Q: The target is an anti-sigma factor antagonist from Chlamydiota.

Target sequence: MELREEKSGKAVIFFLKGRLDSTSSPEVEKRILEVIGEAIKHILLDFSALDYISSAGIRILVHCHKELEKKGGEIFLVSVPKPIENVLYITGFLPYFKIFEGKTQALEALSS

Starting minibinder: MKFSDSDGLSEEDMARIAEELEENPDKFNRLLLERLGEKVPDFKNFAKFADDGLSVKDLAEMLLFLVDKNKDPEIVRKFKKFIEEEFQ

This is the structural model for those sequences.
């Protein structure tokens, strides 16, 4: 699992590469929560290079969503591959996450 | 255990459910998840997907999120009834 981050305006974008599973999820969660603790309210997760997501991976999405919601912020999913989207759909989580085709579209949603 | 009659789960209800699950960790297992899927079919796929590697607290957080975000009051009612029956 590779994790990169980039600040873009008032948002921080995380690029996930590889597998988001029980092995990789703790460090990804830790880094996202540290950014939220720095008063960033807008998080984008770029899934374009994500190969796999487990229940442990979905758990961190849920937790970070709740923490941002408490602060009036949002978490957006960006460039979600169809296999990943299908997992979110089948497990019942898909409707509760805002998904955008690319970071440009997600950043435009923050401007409105 | 008895919950409010409201259509949703309050933060107090969610905290009570989470506490009950933590106090009774042997109850939150594959058998409970199987019964959840039978009694509240809307959660059947979640029950099958849930990984044995997650803690009871983690599984409860995911489940309560799904219930809290659900706009169908009938599904929430079925879930509340399920929990009341399982933890009496």
């Amino acid at each position: 699992m590779e994790l990169r981050e980039e600040k873009s305006g008032k948002a921080v974008i995380f690029f996930l590469k590889g597998r988001l599973d029980s092995t990789s999820s703790p460090e990804v969660e830790k880094r996202i929560l540290e950014v939220i603790g720095e008063a960033i309210k807008h998080i984008l997760l770029d899934f374009s290079a994500l190969d796999y997501i487990s229940s442990a991976g979905i758990r961190i999405l849920v937790h970070c969503h709740k923490e941002l919601e408490k602060k009036g912020g949002e978490i957006f999913l960006v460039s979600v591959p169809k296999p990943i989207e299908n997992v979110l759909y089948i497990t019942g989580f898909l409707p509760y996450f805002k998904i955008f085709e690319g970071k440009t579209q997600a950043l435009e949603a923050l401007s409105s | 255990m008895k919950f409010s009659d409201s259509d949703g789960l309050s933060e107090e209800d969610m905290a009570r459910i989470a506490e009950e699950l933590e106090e009774n960790p042997d109850k939150f297992n594959r058998l409970l998840l199987e019964r959840l899927g039978e009694k509240v079919p809307d959660f059947k796929n979640f029950a099958k997907f849930a990984d044995d590697g997650l803690s009871v607290k983690d599984l409860a957080e995911m489940l309560l999120f799904l219930v809290d975000k659900n706009k169908d009051p009938e599904i929430v009612r079925k879930f509340k009834k399920f929990i009341e029956e399982e933890f009496q």

A: All structures and binding effects discussed here are computed predictions, not experimental findings.

Q: Does E61N with F65K reduce the binder's affinity for the target?

A: Yes, predicted affinity falls sharply, so the starting design remains the current lead. In binder helix 4, E61 forms salt bridges with target R59 and K66 and a hydrogen bond to H63, while F65 lies against target V62, H65, K66, F93 and Y96. The variant has no reliable bound structure, plausibly because it removes an acid and adds a positive charge beside basic target residues.

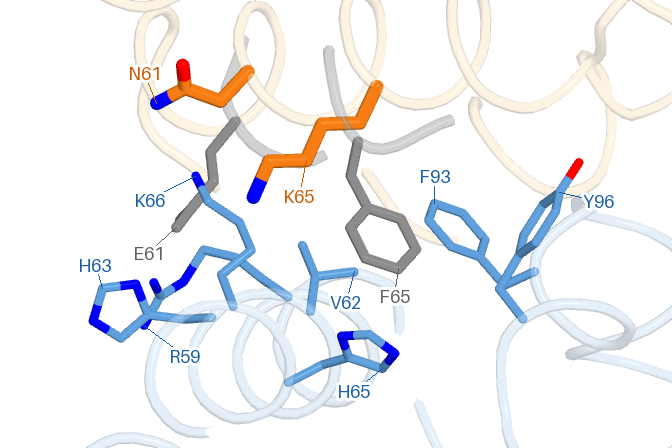
F65K and E61N overlaid on the earlier pose, with old side chains gray, new ones orange, and target residues including R59, K66 and F93 blue. The close-ups each come from a single predicted structure, whose polar contacts are dashed; the text counts only contacts that most of the models share.

Q: Would the L66V, K69I variant bind better or worse than the current lead?

A: Much worse, by prediction. On helix 4, binder L66 touches target F93 and Y96, and binder K69 pairs with target E69 while leaning on Y96. The variant cannot be placed with confidence. Valine's shorter reach and isoleucine's lack of charge could both contribute.

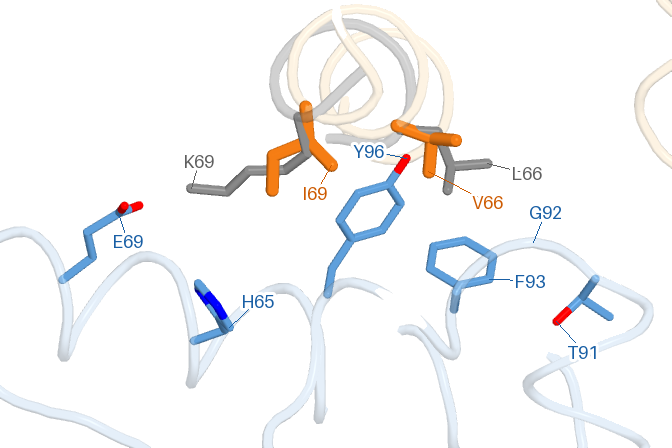
K69I and L66V overlaid on the earlier pose, near target E69, F93 and Y96.

Q: If E61K and F65L went into the binder, would the complex be more or less stable?

A: Far less stable in the prediction, with no convincing arrangement. Lysine may be repelled by target R59 and K66, the glutamate's former partners. Leucine stays hydrophobic but probably covers less of target V62, F93 and Y96 than the ring does.

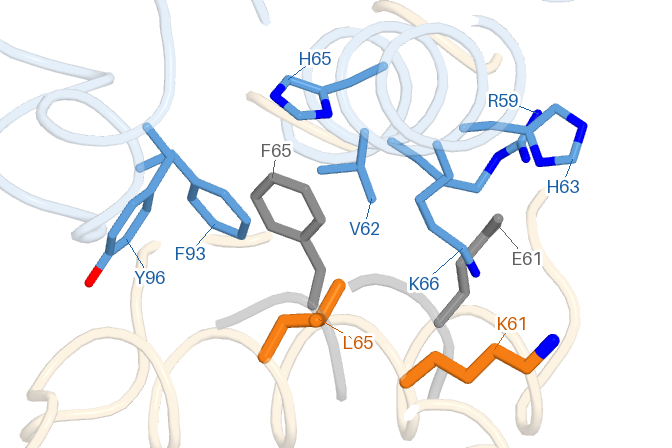
F65L and E61K overlaid on the earlier pose, near target R59, K66 and Y96.

Q: Should I expect F49E with L54E to boost binding?

A: No, expect a steep decline. Binder F49, in helix 3, sits against target S54, S55, I58, V87 and T91, and the binder's loop residue L54 covers target S55 and A56. No dependable complex emerges, perhaps because burying carboxylates on this uncharged patch strips them of water with little compensation.

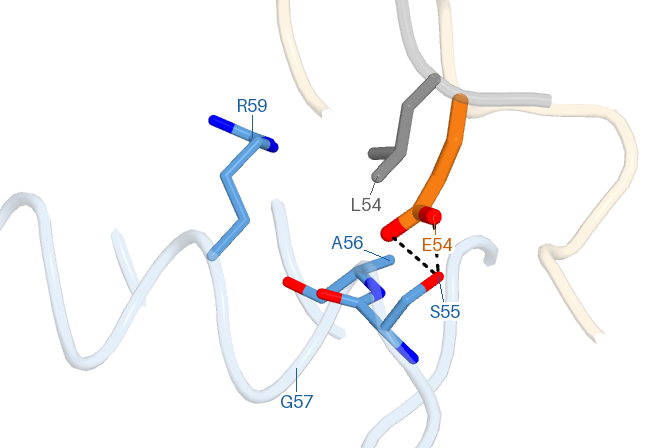
L54E beside target S55, A56 and R59.

Q: True or false: the K48F, D52S variant would outperform the current lead in binding.

A: True, it is predicted to bind better, and both mutations carry forward. Neither original residue has a steady target contact. Now F48, in binder helix 3, rests on target I90, and S52, in the binder's loop, grazes target S55. Meanwhile binder F46 loses its packing against target F93, and binder E61 its salt bridge to target R59. The new hydrophobic contact may outweigh those losses, though neither mutation is tested alone.

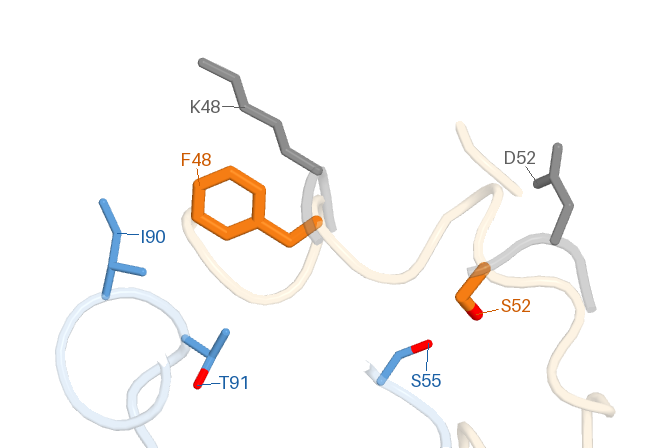
K48F and D52S with target S55, I90 and T91.

Q: Does D58Q with K69Q reduce affinity?

A: Yes, computed affinity drops greatly, and the binder's placement becomes uncertain. In helix 4, binder D58 forms a salt bridge with target R59, as binder K69 does with target E69. Glutamine can hydrogen-bond but is neutral, so it probably replaces these attractions poorly.

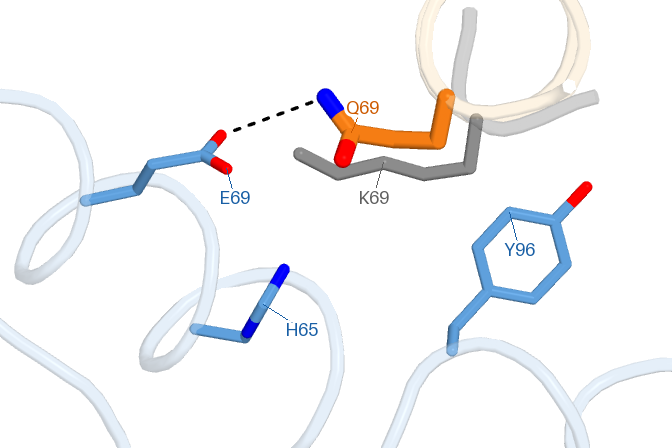
K69Q beside target H65, E69 and Y96.

Q: Would the L31E, D42E variant bind better or worse than the current lead?

A: Better, by prediction, and it becomes the current lead. Binder position 31 is in helix 2 and position 42 in a loop. Neither touches the target consistently before or after, so the contacts do not explain the gain.

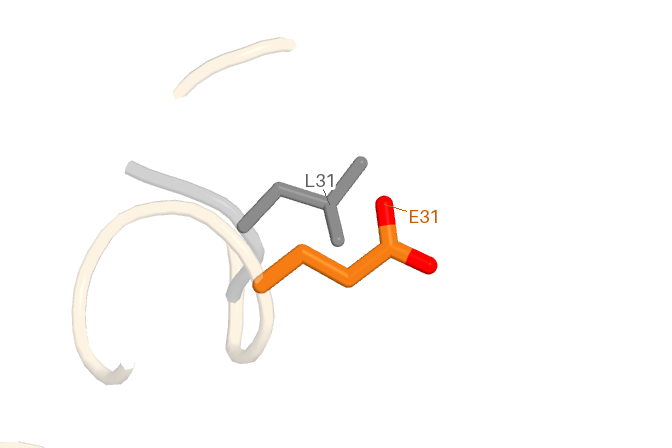
L31E, with no target residue close enough to show.

Q: With N45Y and F46H, would the complex be more or less stable?

A: Much less stable, as modelled. In helix 3, binder N45 hydrogen-bonds to the backbone of target I90, whereas tyrosine finds no lasting contact. Binder F46 only brushes target F93, and histidine settles against I90 instead. Binder F48 gains contact with target S55, but binder F49 loses target I58. The missing hydrogen bond may let this helix shift.

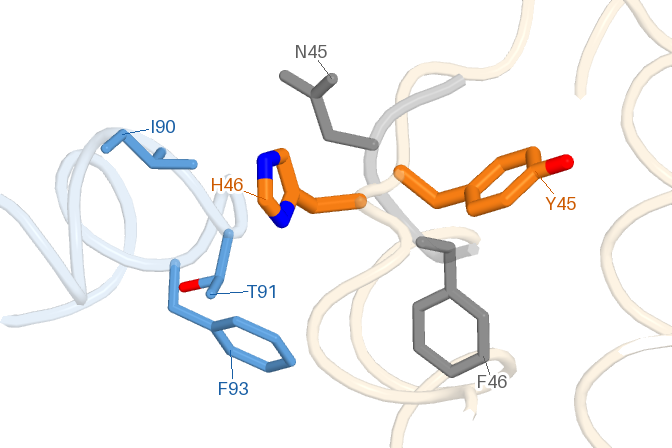
N45Y and F46H with target I90, T91 and F93.

Q: Should I expect S52N with E61S to boost binding?

A: No, expect a large decline. Binder position 52 skims target S55 either way. Binder S61 hydrogen-bonds to target K66, but gives up glutamate's salt bridge there and its hydrogen bond to target H63. Binder L54 also loses target A56. A short, neutral side chain seems a poor substitute at 61.

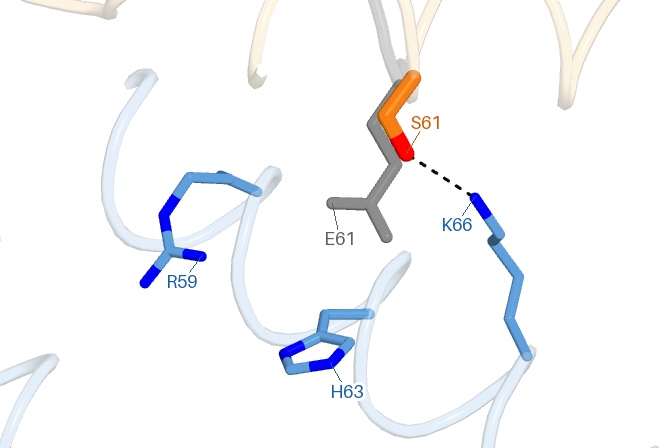
E61S beside target R59, H63 and K66.

Q: True or false: the L54T, K69V variant would bind better than the current lead.

A: False, it is predicted to fall far behind, with no trustworthy binding geometry. In the current lead, binder L54 spans target S55, A56 and R59, which the shorter, more polar threonine may fail to do. Valine cannot keep the lysine's salt bridge to target E69.

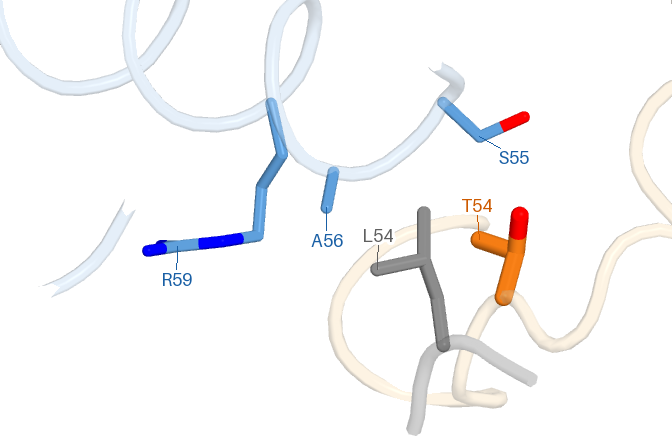
L54T overlaid on the earlier pose, near target S55, A56 and R59.

Q: Does L66Y with K69E reduce affinity?

A: Yes, modelled affinity decreases greatly, and no clear docking emerges. Tyrosine may crowd target F93 and Y96 where leucine fits. Reversing the charge at binder position 69 would set an acid opposite target E69, likely turning attraction into repulsion.

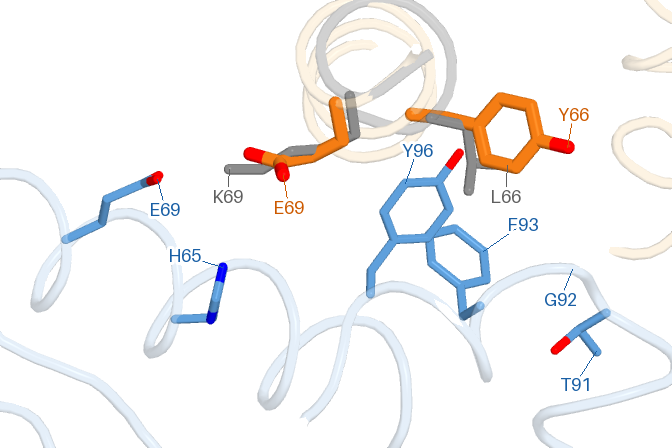
L66Y and K69E with target E69, F93 and Y96.

Q: Would the F65M, L66F variant bind better or worse than the current lead?

A: Far worse, the prediction suggests, and its contacts cannot be trusted. Binder F65 and L66 both lie against target F93 and Y96. The replacements are still hydrophobic, but the ring moves along by one position, so shape probably matters here as well as oiliness.

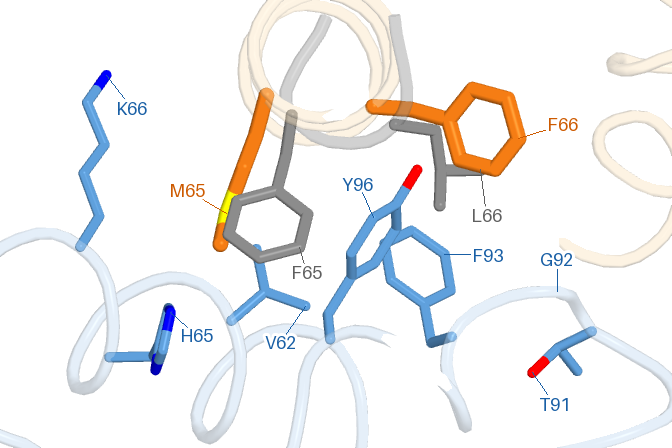
F65M and L66F with target V62, F93 and Y96.

Q: If F46L and E61K went in, would the complex be more or less stable?

A: Predicted stability is much lower, without a settled bound structure. Binder F46 has only a glancing contact with target F93 to lose. Binder E61 engages target H63 and K66, where lysine would bring like charges together. That is a plausible cause, though F46L may contribute.

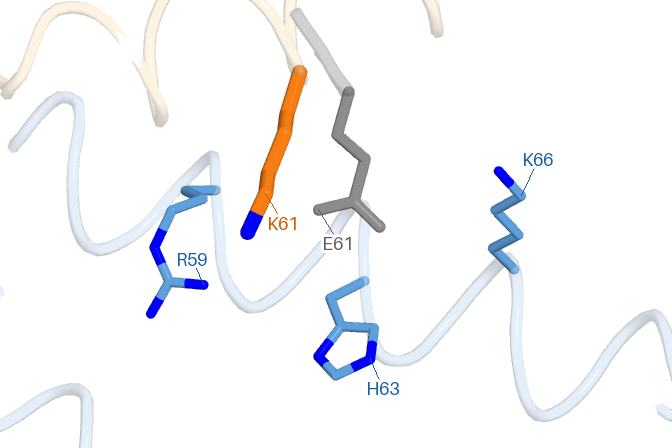
E61K beside target R59, H63 and K66.

Q: Should I expect S52H with K69F to boost binding?

A: No, expect a severe drop, with the binder's position in doubt. Histidine adds bulk where serine just reaches target S55. Phenylalanine could in principle lean on target Y96 as the lysine does, but it offers no charge for target E69.

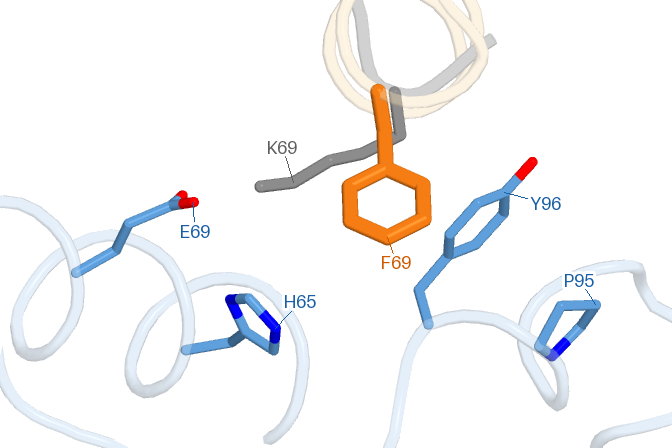
K69F overlaid on the earlier pose, near target E69 and Y96.

Q: True or false: the F48N, L66I variant would outperform the current lead.

A: False, its computed binding is far weaker. In the current lead, binder F48 rests on target T91, while asparagine makes no steady contact. Binder I66 keeps leucine's contacts with target F93 and Y96. Elsewhere, binder F49, L54 and F65 lose target I58, A56 and K66 respectively, suggesting a wider loosening that either mutation could cause.

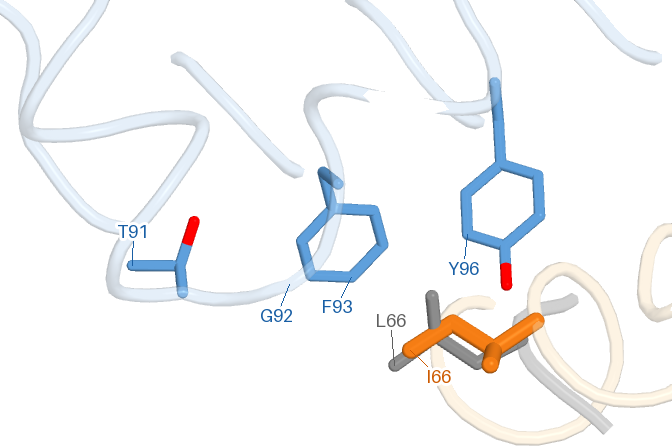
L66I beside target F93 and Y96.

Q: Does L54Y with D58P reduce affinity?

A: Yes, predicted affinity plunges, and no credible complex appears. Tyrosine may be too bulky for leucine's place against target S55, A56 and R59. Proline removes the salt bridge to target R59 and could also distort binder helix 4.

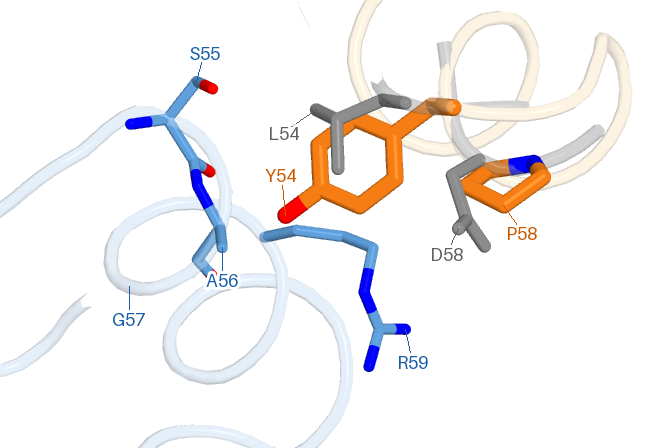
L54Y and D58P with target S55, A56 and R59.

Q: Would the F48Q, K69L variant bind better or worse than the current lead?

A: Much worse, as modelled, with no reliable placement. The ring on target T91 becomes a polar amide, and the lysine facing target E69 becomes hydrophobic. Each site probably loses the chemistry that suits it.

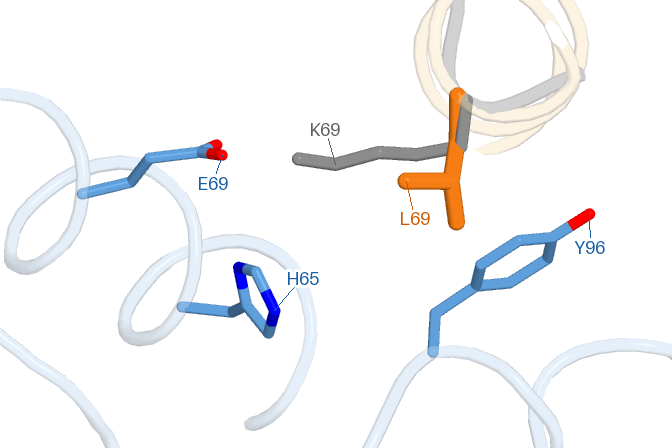
K69L overlaid on the earlier pose, near target H65, E69 and Y96.

Q: With N45I and F46V, would the complex be more or less stable?

A: Far less stable, by prediction, and its geometry is unresolved. Isoleucine's side chain cannot make asparagine's hydrogen bond to the backbone of target I90. Valine removes a ring at the edge of target F93, and these adjacent beta-branched residues may also weaken binder helix 3.

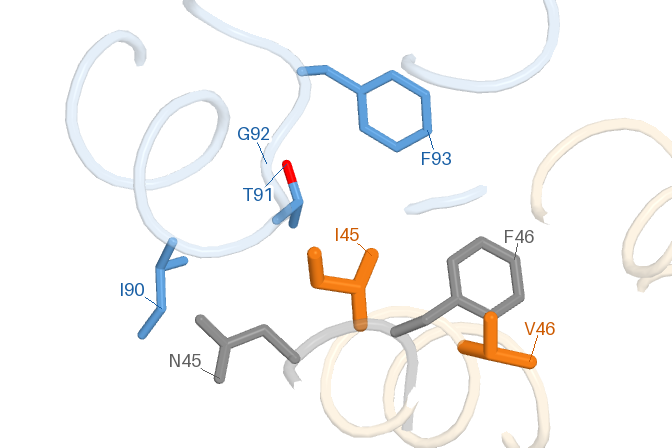
N45I and F46V with target I90, T91 and F93.

Q: Should I expect F49E with M62R to boost binding?

A: No, expect a major loss, with no well-defined complex. In the current lead, binder F49 contacts target S55, I58, T91 and F93, and binder M62, in helix 4, contacts target I58, R59 and F93. Both mutations put charge onto a largely hydrophobic patch, and arginine may also repel target R59.

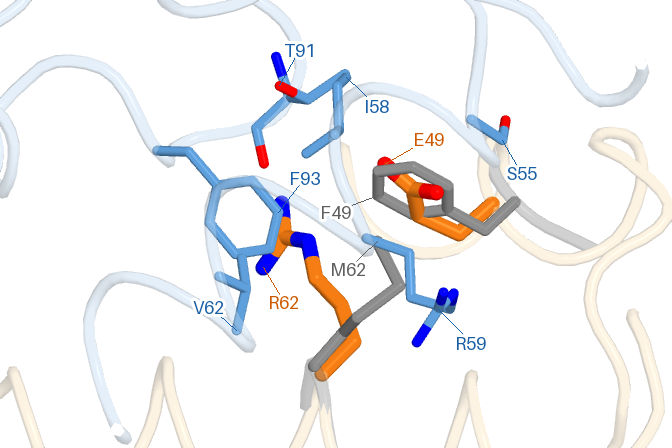
M62R and F49E overlaid on the earlier pose, near target I58, R59 and F93.

Q: Which design comes out best overall?

A: The one carrying K48F, D52S, L31E and D42E. It is predicted to bind far better than the start, and its interface is modelled with confidence.

Final sequence: MKFSDSDGLSEEDMARIAEELEENPDKFNRELLERLGEKVPEFKNFAFFADSGLSVKDLAEMLLFLVDKNKDPEIVRKFKKFIEEEFQ

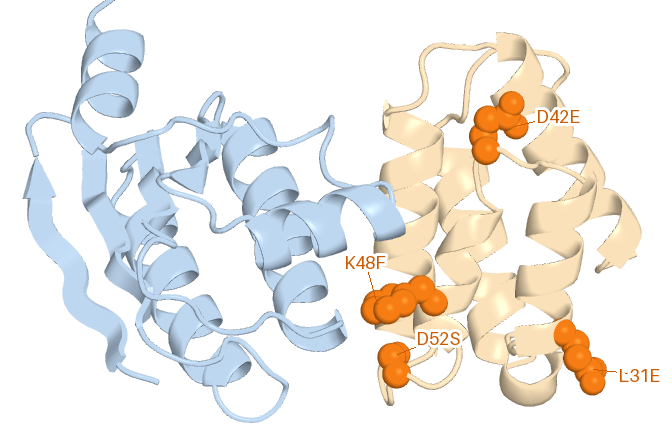
The final complex, with the target pale blue, the binder pale orange, and side chains that differ from the start as orange spheres.

Q: What does this target want from a binder?

A: The predictions favor a hydrophobic center: binder F49 and M62 over target I58 and F93, and binder F65 and L66 against target F93 and Y96. Alongside, they favor a leucine at binder position 54 over target S55 and A56, and an aromatic ring at binder position 48 near target I90 and T91.

Around that center, they favor matched polar partners: acids at binder positions 58 and 61 for target R59, H63 and K66, a lysine at binder position 69 for target E69, and binder N45 for the backbone of target I90.

They disfavor charges in the hydrophobic center, neutralized or reversed salt bridges, and even modest reshaping of the packed side chains. Because the mutations all come in pairs, each preference at a single position remains an inference.